# Side-chain swaps in an antibody against nitrogen regulatory protein P-II

The starting design was an antibody Fv that sat against a mostly helical patch of bacterial nitrogen regulatory protein P-II. No binding was measured here: every structure and outcome is a prediction.

Target: MKKIEAIIRSSHFYPVKDALHKIGIDFFTFQDVKGVGNQKSEKTIYRGQEYDLGSIARTKITIVASNDSVDEIINAILCSARTGEIGDGKIFISPIEQAIRIRSGERDITAL

Starting design: VH: QVQLQQSGPDVVRPGVSVKISCKGSGYTSTFHVFHWVKQSHAKSLEWIGVILDFLDSAKYNQKFKGKAAITVDKSSSTAYLELARLTSEDSAIYYCASGDFLHLMDYWGQGTSVTVSS VL: DIVLTQSPATLSVTPGDSVSLSCRASQTVKKRLHWYQQKSHESPRLLIKYADELTSGIPSRFSGSGSGTDFTLSINSVETEDFGMYFCQQTTVLPWTFGAGTKLELK

In silico complex, binder last:
Amino acid sequence: MKKIEAIIRSSHFYPVKDALHKIGIDFFTFQDVKGVGNQKSEKTIYRGQEYDLGSIARTKITIVASNDSVDEIINAILCSARTGEIGDGKIFISPIEQAIRIRSGERDITAL
Amino acid sequence: QVQLQQSGPDVVRPGVSVKISCKGSGYTSTFHVFHWVKQSHAKSLEWIGVILDFLDSAKYNQKFKGKAAITVDKSSSTAYLELARLTSEDSAIYYCASGDFLHLMDYWGQGTSVTVSS
Amino acid sequence: DIVLTQSPATLSVTPGDSVSLSCRASQTVKKRLHWYQQKSHESPRLLIKYADELTSGIPSRFSGSGSGTDFTLSINSVETEDFGMYFCQQTTVLPWTFGAGTKLELK
Repeated sequence: MKKIEAIIRSSHFYPVKDALHKIGIDFFTFQDVKGVGNQKSEKTIYRGQEYDLGSIARTKITIVASNDSVDEIINAILCSARTGEIGDGKIFISPIEQAIRIRSGERDITAL
Repeated sequence: QVQLQQSGPDVVRPGVSVKISCKGSGYTSTFHVFHWVKQSHAKSLEWIGVILDFLDSAKYNQKFKGKAAITVDKSSSTAYLELARLTSEDSAIYYCASGDFLHLMDYWGQGTSVTVSS
Repeated sequence: DIVLTQSPATLSVTPGDSVSLSCRASQTVKKRLHWYQQKSHESPRLLIKYADELTSGIPSRFSGSGSGTDFTLSINSVETEDFGMYFCQQTTVLPWTFGAGTKLELK
């Protein structure tokens, strides 16, 4: 099993969600995050002056899936989240030692 | 818009290997998917496997493990299918195919005929 | 492996007829079943994706239906350019598999 964490432009969340739905990935978590990088950060106006917040809003999607599904998920995210510009985000893949369904105690693939 | 150009037909003797090329062009994405499909004399279609040009390894139909090797040259957008230890059962048309999603084959090459003659 | 059984093996028709081609899966493939057309001496062409979504550029006389194990490709008013082979493919369970095809031919 793998954990797939995708940091994407928040504007591309629904395209990514739709692409994941088409491949049968309907259960995952997401959260709002802030990133620091080379892209121009968020700015705010106070008393007519522009201020740099030093961070950029992003959405983090977390998916746990079988090894057989990982490449399809990566491809779906790449195809739906890419603009070609700086700030498209990153995908992180890590192994998952165990998954346990809280309701039943089912383990690993049966817990997903 | 995407175009896949395959290498020309091969006539080979049993026991040798053949390597088929598939050059992709006209992509709007920088991440390319290459499938290989065998079409035998009986017109049946068999999925051999797939490679994504950003991955180190290909996925195979278990039936073709040890027979087929799929590779890609990312710089030229060219995928390769190598078939080993050819027999008459390997005589077929071999297609490459591509798509935006891993599981769809939106675009197909023209096919490469491989004939294994005794 | 999931076996896809297509019927009939051959369908002989006159242009203007409406026809239905069947594809049955040995186990559920949900809606990840796709239809391809292959004319004589040509490569396969994607017609219908996800059982019922028409591919861009395909005439509206083509339609698909079904989910699970039973799927149908329908051609309303067959035209002479429609003759050839039709294959279903599942992409739910590896290895991905194709049906043996239905030949649509002039009566």

Numbering runs sequentially along each chain, without an antibody numbering scheme. Heavy-chain CDR-H1 (Thr30, Phe31) covered target Leu78 and Arg82, while CDR-H2 (Leu52 to Lys59) followed the helix from Asp71 to Leu78. CDR-H3 (Asp100 to His103) spanned that helix and the one carrying target Ala19 and Ile23. Light-chain Arg32 and Tyr50 met target Lys22, Ile23 and Glu72.

## Heavy-chain phenylalanine 54 to leucine, leucine 55 to arginine, lysine 59 to serine and leucine 102 to glutamine

Phe54 had rested on target Ile74 and Leu78, Leu55 and salt-bridging Lys59 on Asp71, and Leu102 on Glu72 and Asn75. The mutant was predicted to bind far worse than the start. It could not be placed reliably; losing both hydrophobic cover and a charge pair may explain why.

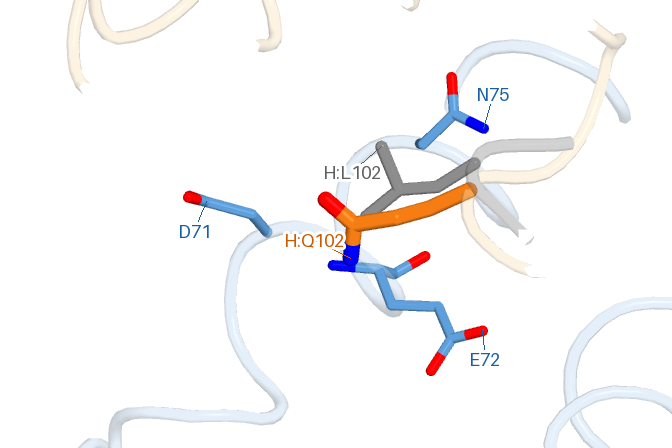
Heavy-chain leucine 102 (gray, old) to glutamine (orange, new), with target Asp71, Glu72 and Asn75 (blue). These views use one predicted model apiece and draw its polar contacts as dashes; the text follows the consensus of the predictions, so the two can differ.

## Heavy-chain phenylalanine 101 to isoleucine and light-chain tyrosine 50 to leucine

Phe101 had covered target Ala19 and Ala76, and Tyr50 had leaned on Lys22. These swaps were predicted to destabilize the complex severely. No dependable model emerged, perhaps because branched side chains replaced the flat rings poorly.

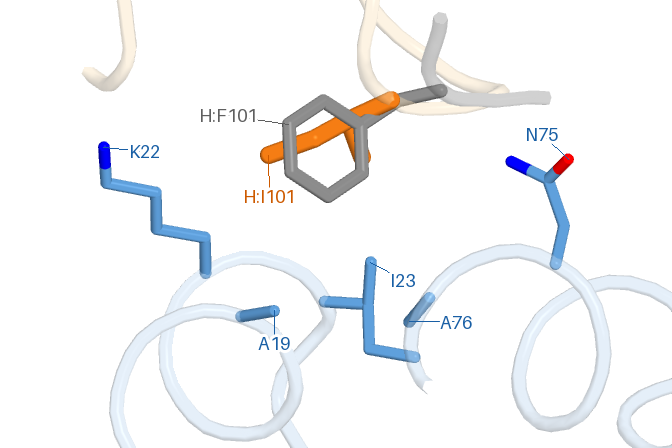
Heavy-chain phenylalanine 101 to isoleucine, with target Ala19, Lys22, Ile23, Asn75 and Ala76.

## Heavy-chain leucine 52 to isoleucine and phenylalanine 101 to leucine

Leu52 had touched target Asn75, and Phe101 the two alanines. Again the prediction was much worse binding, so the start remained the running best. The binding mode was uncertain. Small alanines leave room for a large ring, which leucine may not have filled, though the other swap could also have mattered.

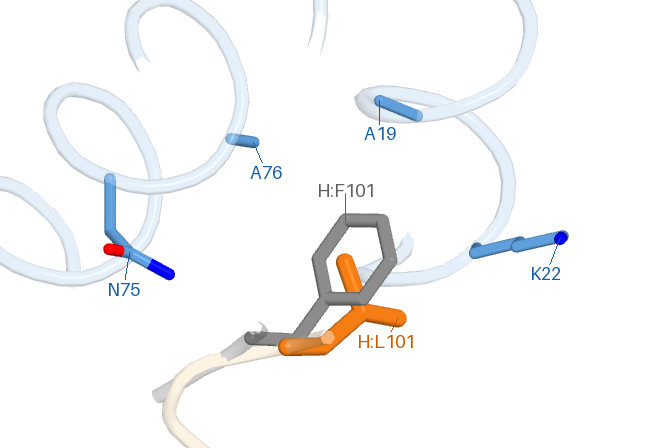
Heavy-chain phenylalanine 101 to leucine, with target Ala19, Lys22, Asn75 and Ala76.

## Heavy-chain phenylalanines 54 and 101 to tyrosine

The rings had lain on target Ile74 and Leu78, and on Ala19 and Ala76, respectively. This mutant was predicted to bind better and became the running best.

Tyr54 kept Leu78, gave up Ile74 and hydrogen-bonded to target Asn75. Tyr101 added target Cys79, and heavy-chain Thr28 gained a backbone hydrogen bond to Arg82. Keeping the rings while adding polar tips probably suited this partly polar surface, but neither swap was tested alone.

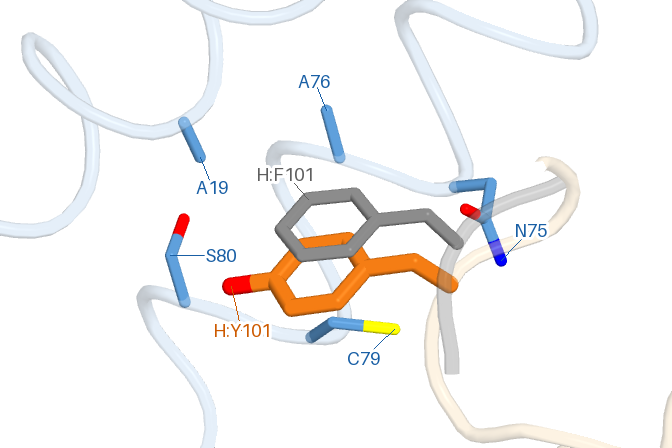
Heavy-chain phenylalanine 101 to tyrosine, with target Ala19, Asn75, Ala76, Cys79 and Ser80.

## Heavy-chain leucine 55 to glutamate and tyrosine 101 to histidine

Leu55 had sat against target Asp71 and Ile74, and Tyr101 against Ala19, Ala76 and Cys79. Predicted binding was far worse than for the running best, with no trustworthy placement. Glutamate may have repelled Asp71, and histidine offered a smaller, more polar ring.

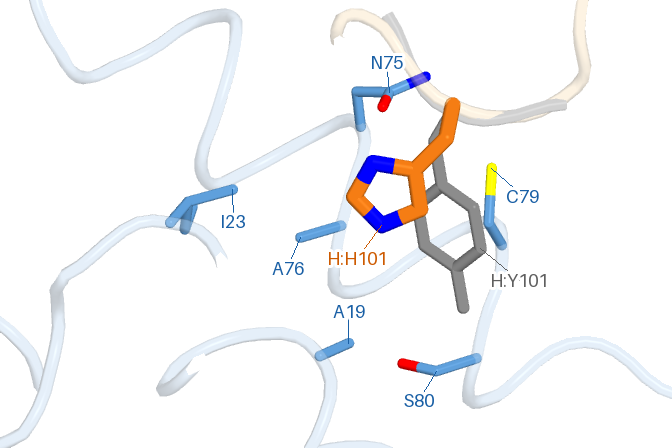
Heavy-chain tyrosine 101 to histidine, overlaid on the earlier pose, with target Ala19, Ala76 and Cys79.

## Heavy-chain threonine 30 to proline

Thr30 by now only grazed target Arg82. The swap was predicted to stabilize the complex and was carried forward. Pro30 packed against Arg82, whose long side chain offers a nonpolar stretch, and may also have stiffened CDR-H1.

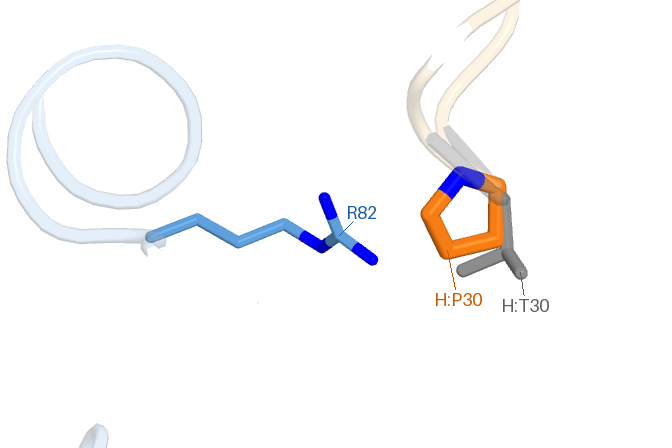
Heavy-chain threonine 30 to proline, with target Arg82.

## Heavy-chain phenylalanine 31 to tyrosine and leucine 102 to isoleucine

Phe31 had covered target Leu78 and Arg82. Leu102 had contacted Glu72 and Asn75, with a backbone hydrogen bond to the latter. Predicted binding hardly moved, and the running best stood.

Both replacements kept those contacts, as might be expected of close relatives. Heavy-chain Leu52 reached target Asp71 and Asp100 made a backbone hydrogen bond to Asn75, without evident benefit.

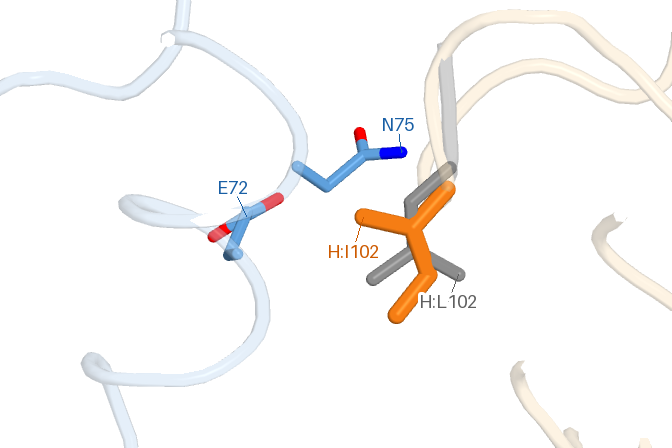
Heavy-chain leucine 102 to isoleucine, with target Glu72 and Asn75.

## Heavy-chain serine 29 to glutamate, phenylalanine 31 to leucine and serine 57 to leucine, with light-chain arginine 32 to leucine

Ser29 had brushed target Arg82, Phe31 had covered Leu78 and Arg82, and Ser57 had hydrogen-bonded to Asp71. Arg32 had touched Ile23 and salt-bridged Glu72. The mutant was predicted to bind much worse, and its position was unresolved. Leucines cannot serve as polar partners for the target's acids, one plausible cause among several.

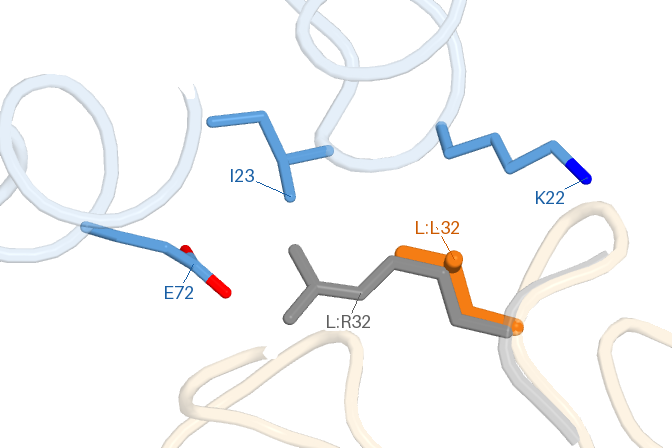
Light-chain arginine 32 to leucine, overlaid on the earlier pose, with target Lys22, Ile23 and Glu72.

## Heavy-chain phenylalanine 31 to tyrosine, tyrosine 101 to phenylalanine, leucine 102 to isoleucine and aspartate 106 to glutamate

Phe31 had met target Leu78 and Arg82, Tyr101 the alanines and Cys79, and Leu102 both Glu72 and Asn75. Asp106 had no lasting contact. Predicted stability was essentially unchanged, and none of the swaps was kept.

The contacts at these positions persisted. Even Phe101 reached Cys79, suggesting that the ring there mattered more than the hydroxyl.

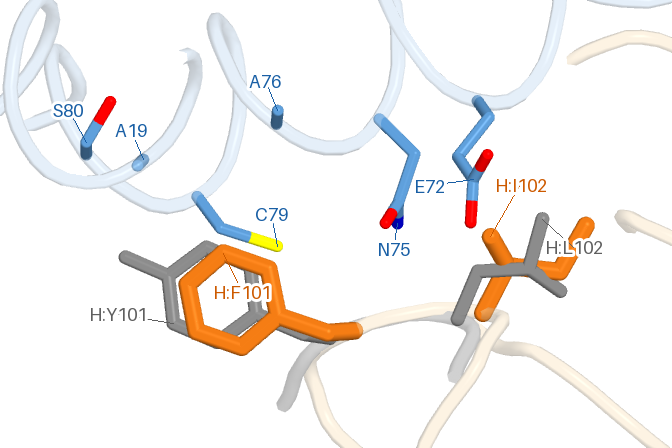
Heavy-chain tyrosine 101 to phenylalanine and leucine 102 to isoleucine, with target Ala19, Glu72, Asn75, Ala76 and Cys79.

## Heavy-chain phenylalanine 31 to tyrosine and light-chain threonine 55 to glutamate

Phe31 had lain on target Leu78 and Arg82, while Thr55 had no steady partner. This mutant was predicted to bind about as well as the running best, which stayed. Tyr31 matched the old ring's contacts, Glu55 found no partner, and heavy-chain Thr28 lost its bond to Arg82 at little apparent cost.

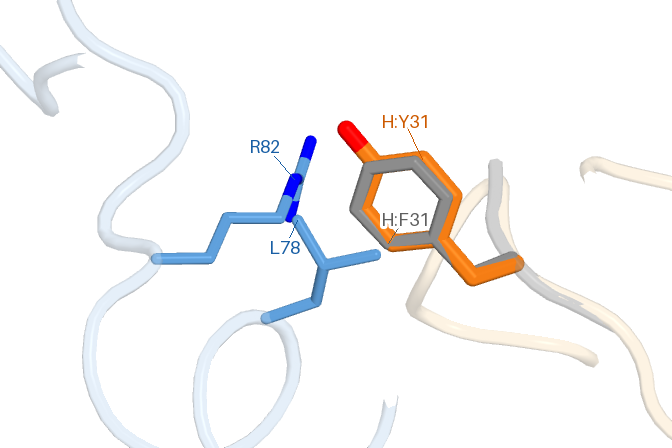
Heavy-chain phenylalanine 31 to tyrosine, with target Leu78 and Arg82.

## Heavy-chain leucine 102 to asparagine and light-chain arginine 32 to tyrosine

Both old residues had engaged target Glu72, Arg32 through a salt bridge. Leu102 had also held Asn75, and Arg32 had touched Ile23. A large destabilization of the complex was predicted.

Asn102 only skimmed target Lys22 and Ile23, while Tyr32 bonded to the His21 backbone and lay on Lys22 and Gly24. Heavy-chain Thr28 and Tyr54 lost their hydrogen bonds. New contacts from heavy-chain Leu52 and Lys59 apparently could not compensate for the weakened hold around Glu72 and Asn75.

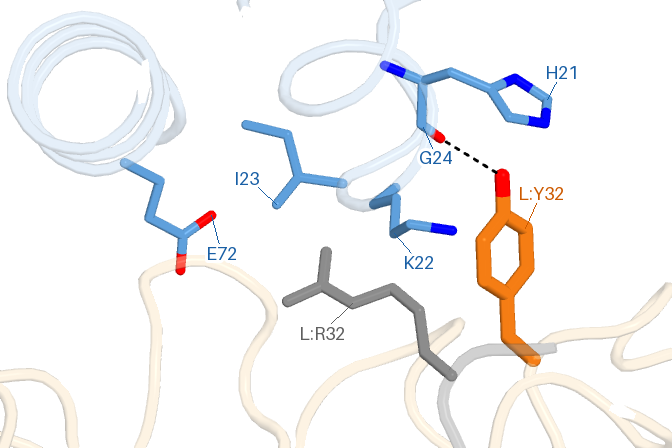
Light-chain arginine 32 to tyrosine, with target His21, Lys22, Ile23, Gly24 and Glu72.

## Heavy-chain tyrosine 54 to arginine and light-chain tyrosine 50 to asparagine

Tyr54 had bonded to target Asn75 and rested on Leu78, and Tyr50 had leaned on Lys22. The pair was predicted to bind far worse. No convincing arrangement was found, possibly because both sites lost a broad packing surface.

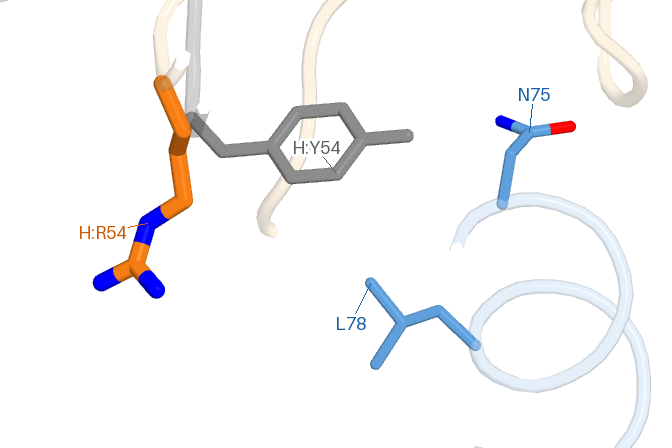
Heavy-chain tyrosine 54 to arginine, overlaid on the earlier pose, with target Asn75 and Leu78.

## Heavy-chain lysine 59 to glutamate and aspartate 100 to asparagine

Lys59 had salt-bridged target Asp71, while Asp100 had lightly touched Asn75 and Cys79. The mutant was predicted to bind worse and was dropped. Glu59 had no steady contact, and Asn100 just brushed Cys79. Light-chain Arg32 gained a bond to the target's Ile23 backbone, but the charge reversal facing Asp71 likely outweighed it.

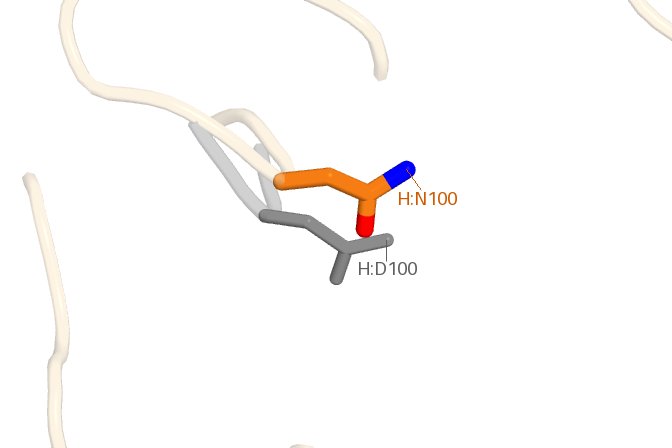
Heavy-chain aspartate 100 to asparagine, with no target residue near enough to draw.

## Heavy-chain aspartate 100 to asparagine

Asp100 had only grazed target Asn75 and Cys79. Alone, this swap left predicted binding about level, and the running best stood. Asn100 made the same faint contacts, which pointed to Glu59 as the previous mutant's liability.

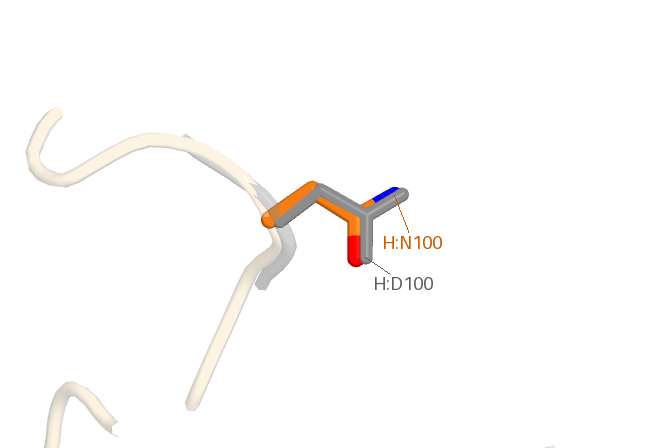
Heavy-chain aspartate 100 to asparagine, shown without target residues because none lies close enough.

## Heavy-chain leucine 102 to isoleucine

Leu102 had packed against target Glu72 and Asn75. No real change in stability was predicted, and leucine stayed. Ile102 preserved the packing and the backbone bond to Asn75, so the site seemed to accept either branching pattern.

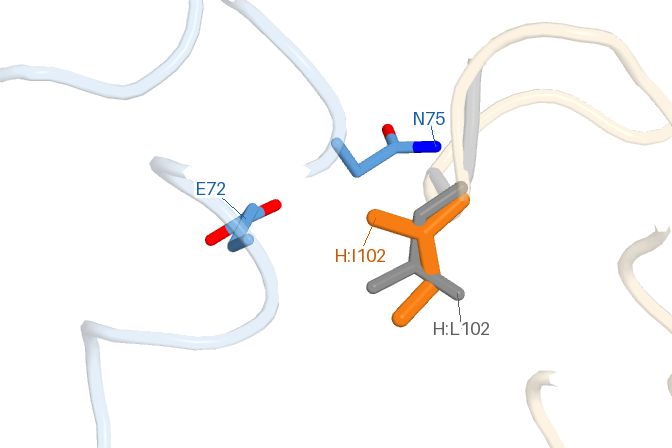
Heavy-chain leucine 102 to isoleucine, beside target Glu72 and Asn75.

## Heavy-chain phenylalanine 31 to tyrosine, alanine 58 to threonine, aspartate 100 to asparagine and histidine 103 to serine

Phe31 had covered target Leu78 and Arg82, and Ala58 had no steady contact. Asp100 had skimmed Asn75 and Cys79, and His103 had brushed Ile23 and Glu72. Together the swaps were predicted to bind better, giving a new running best.

The contacts did not explain this, since little changed except that Ser103 no longer reached Ile23. Tyr31 and Asn100 had appeared in neutral mutants, so Thr58, Ser103 or the combination may have been responsible.

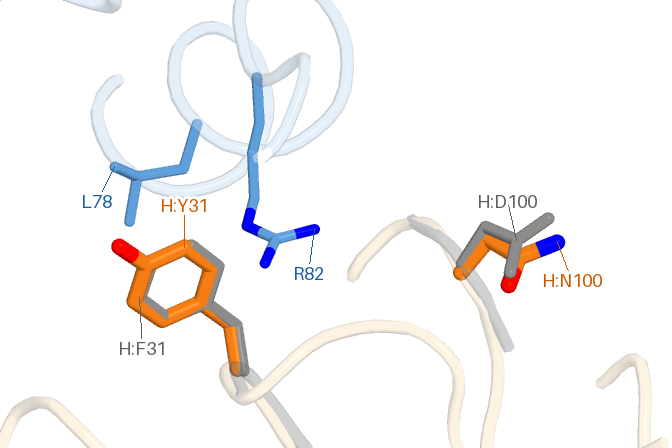
Heavy-chain phenylalanine 31 to tyrosine and aspartate 100 to asparagine, with target Leu78 and Arg82.

## Heavy-chain serine 103 to arginine

Ser103 had made only glancing contact with target Glu72. Predicted binding was about the same, so serine was retained.

Arg103 salt-bridged Glu72 and packed on Ile23, and heavy-chain Leu52 and Asn100 gained contacts. However, heavy-chain Lys59 lost its salt bridge to target Asp71, Leu102 its packing on Asn75, and light-chain Arg32 its contact with Ile23. The gains and losses probably cancelled.

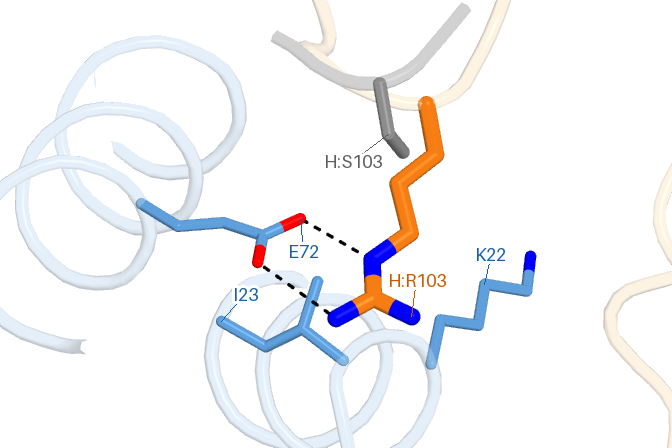
Heavy-chain serine 103 to arginine, with target Lys22, Ile23 and Glu72.

## The final design and what the target favors

The best design carried heavy-chain Pro30, Tyr31, Tyr54, Thr58, Asn100, Tyr101 and Ser103. It was predicted to bind far better than the start, with a confidently modelled interface.

Final design: VH: QVQLQQSGPDVVRPGVSVKISCKGSGYTSPYHVFHWVKQSHAKSLEWIGVILDYLDSTKYNQKFKGKAAITVDKSSSTAYLELARLTSEDSAIYYCASGNYLSLMDYWGQGTSVTVSS VL: DIVLTQSPATLSVTPGDSVSLSCRASQTVKKRLHWYQQKSHESPRLLIKYADELTSGIPSRFSGSGSGTDFTLSINSVETEDFGMYFCQQTTVLPWTFGAGTKLELK

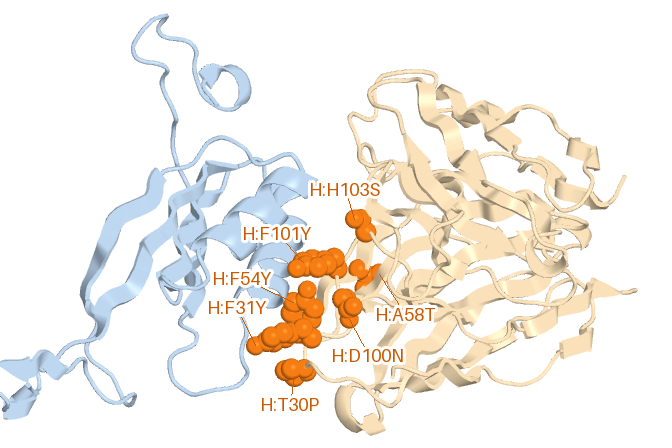
The final complex, with the target pale blue, the binder pale orange and the changed side chains as orange spheres.

The predictions favored aromatic rings at heavy-chain 31, 54 and 101, covering target Leu78, Arg82, Ala76 and Cys79, with Tyr54 also bonding to Asn75. They favored proline at heavy-chain 30 against Arg82 and accepted leucine or isoleucine at 102 against Glu72 and Asn75.

Around this packing, target Asp71 was met by heavy-chain Lys59, Ser57 and Leu55, and Glu72 by light-chain Arg32. Target Lys22 lay against light-chain Tyr50 and salt-bridged Glu53. A further positive charge beside Glu72 brought no predicted gain.

The predictions argued against acids facing Asp71, removing the partners of the target's acids, replacing the phenylalanine or tyrosine rings with other types, and polar residues at heavy-chain 102. Most of these warnings came from combined swaps, so the cost of each alone remained uncertain.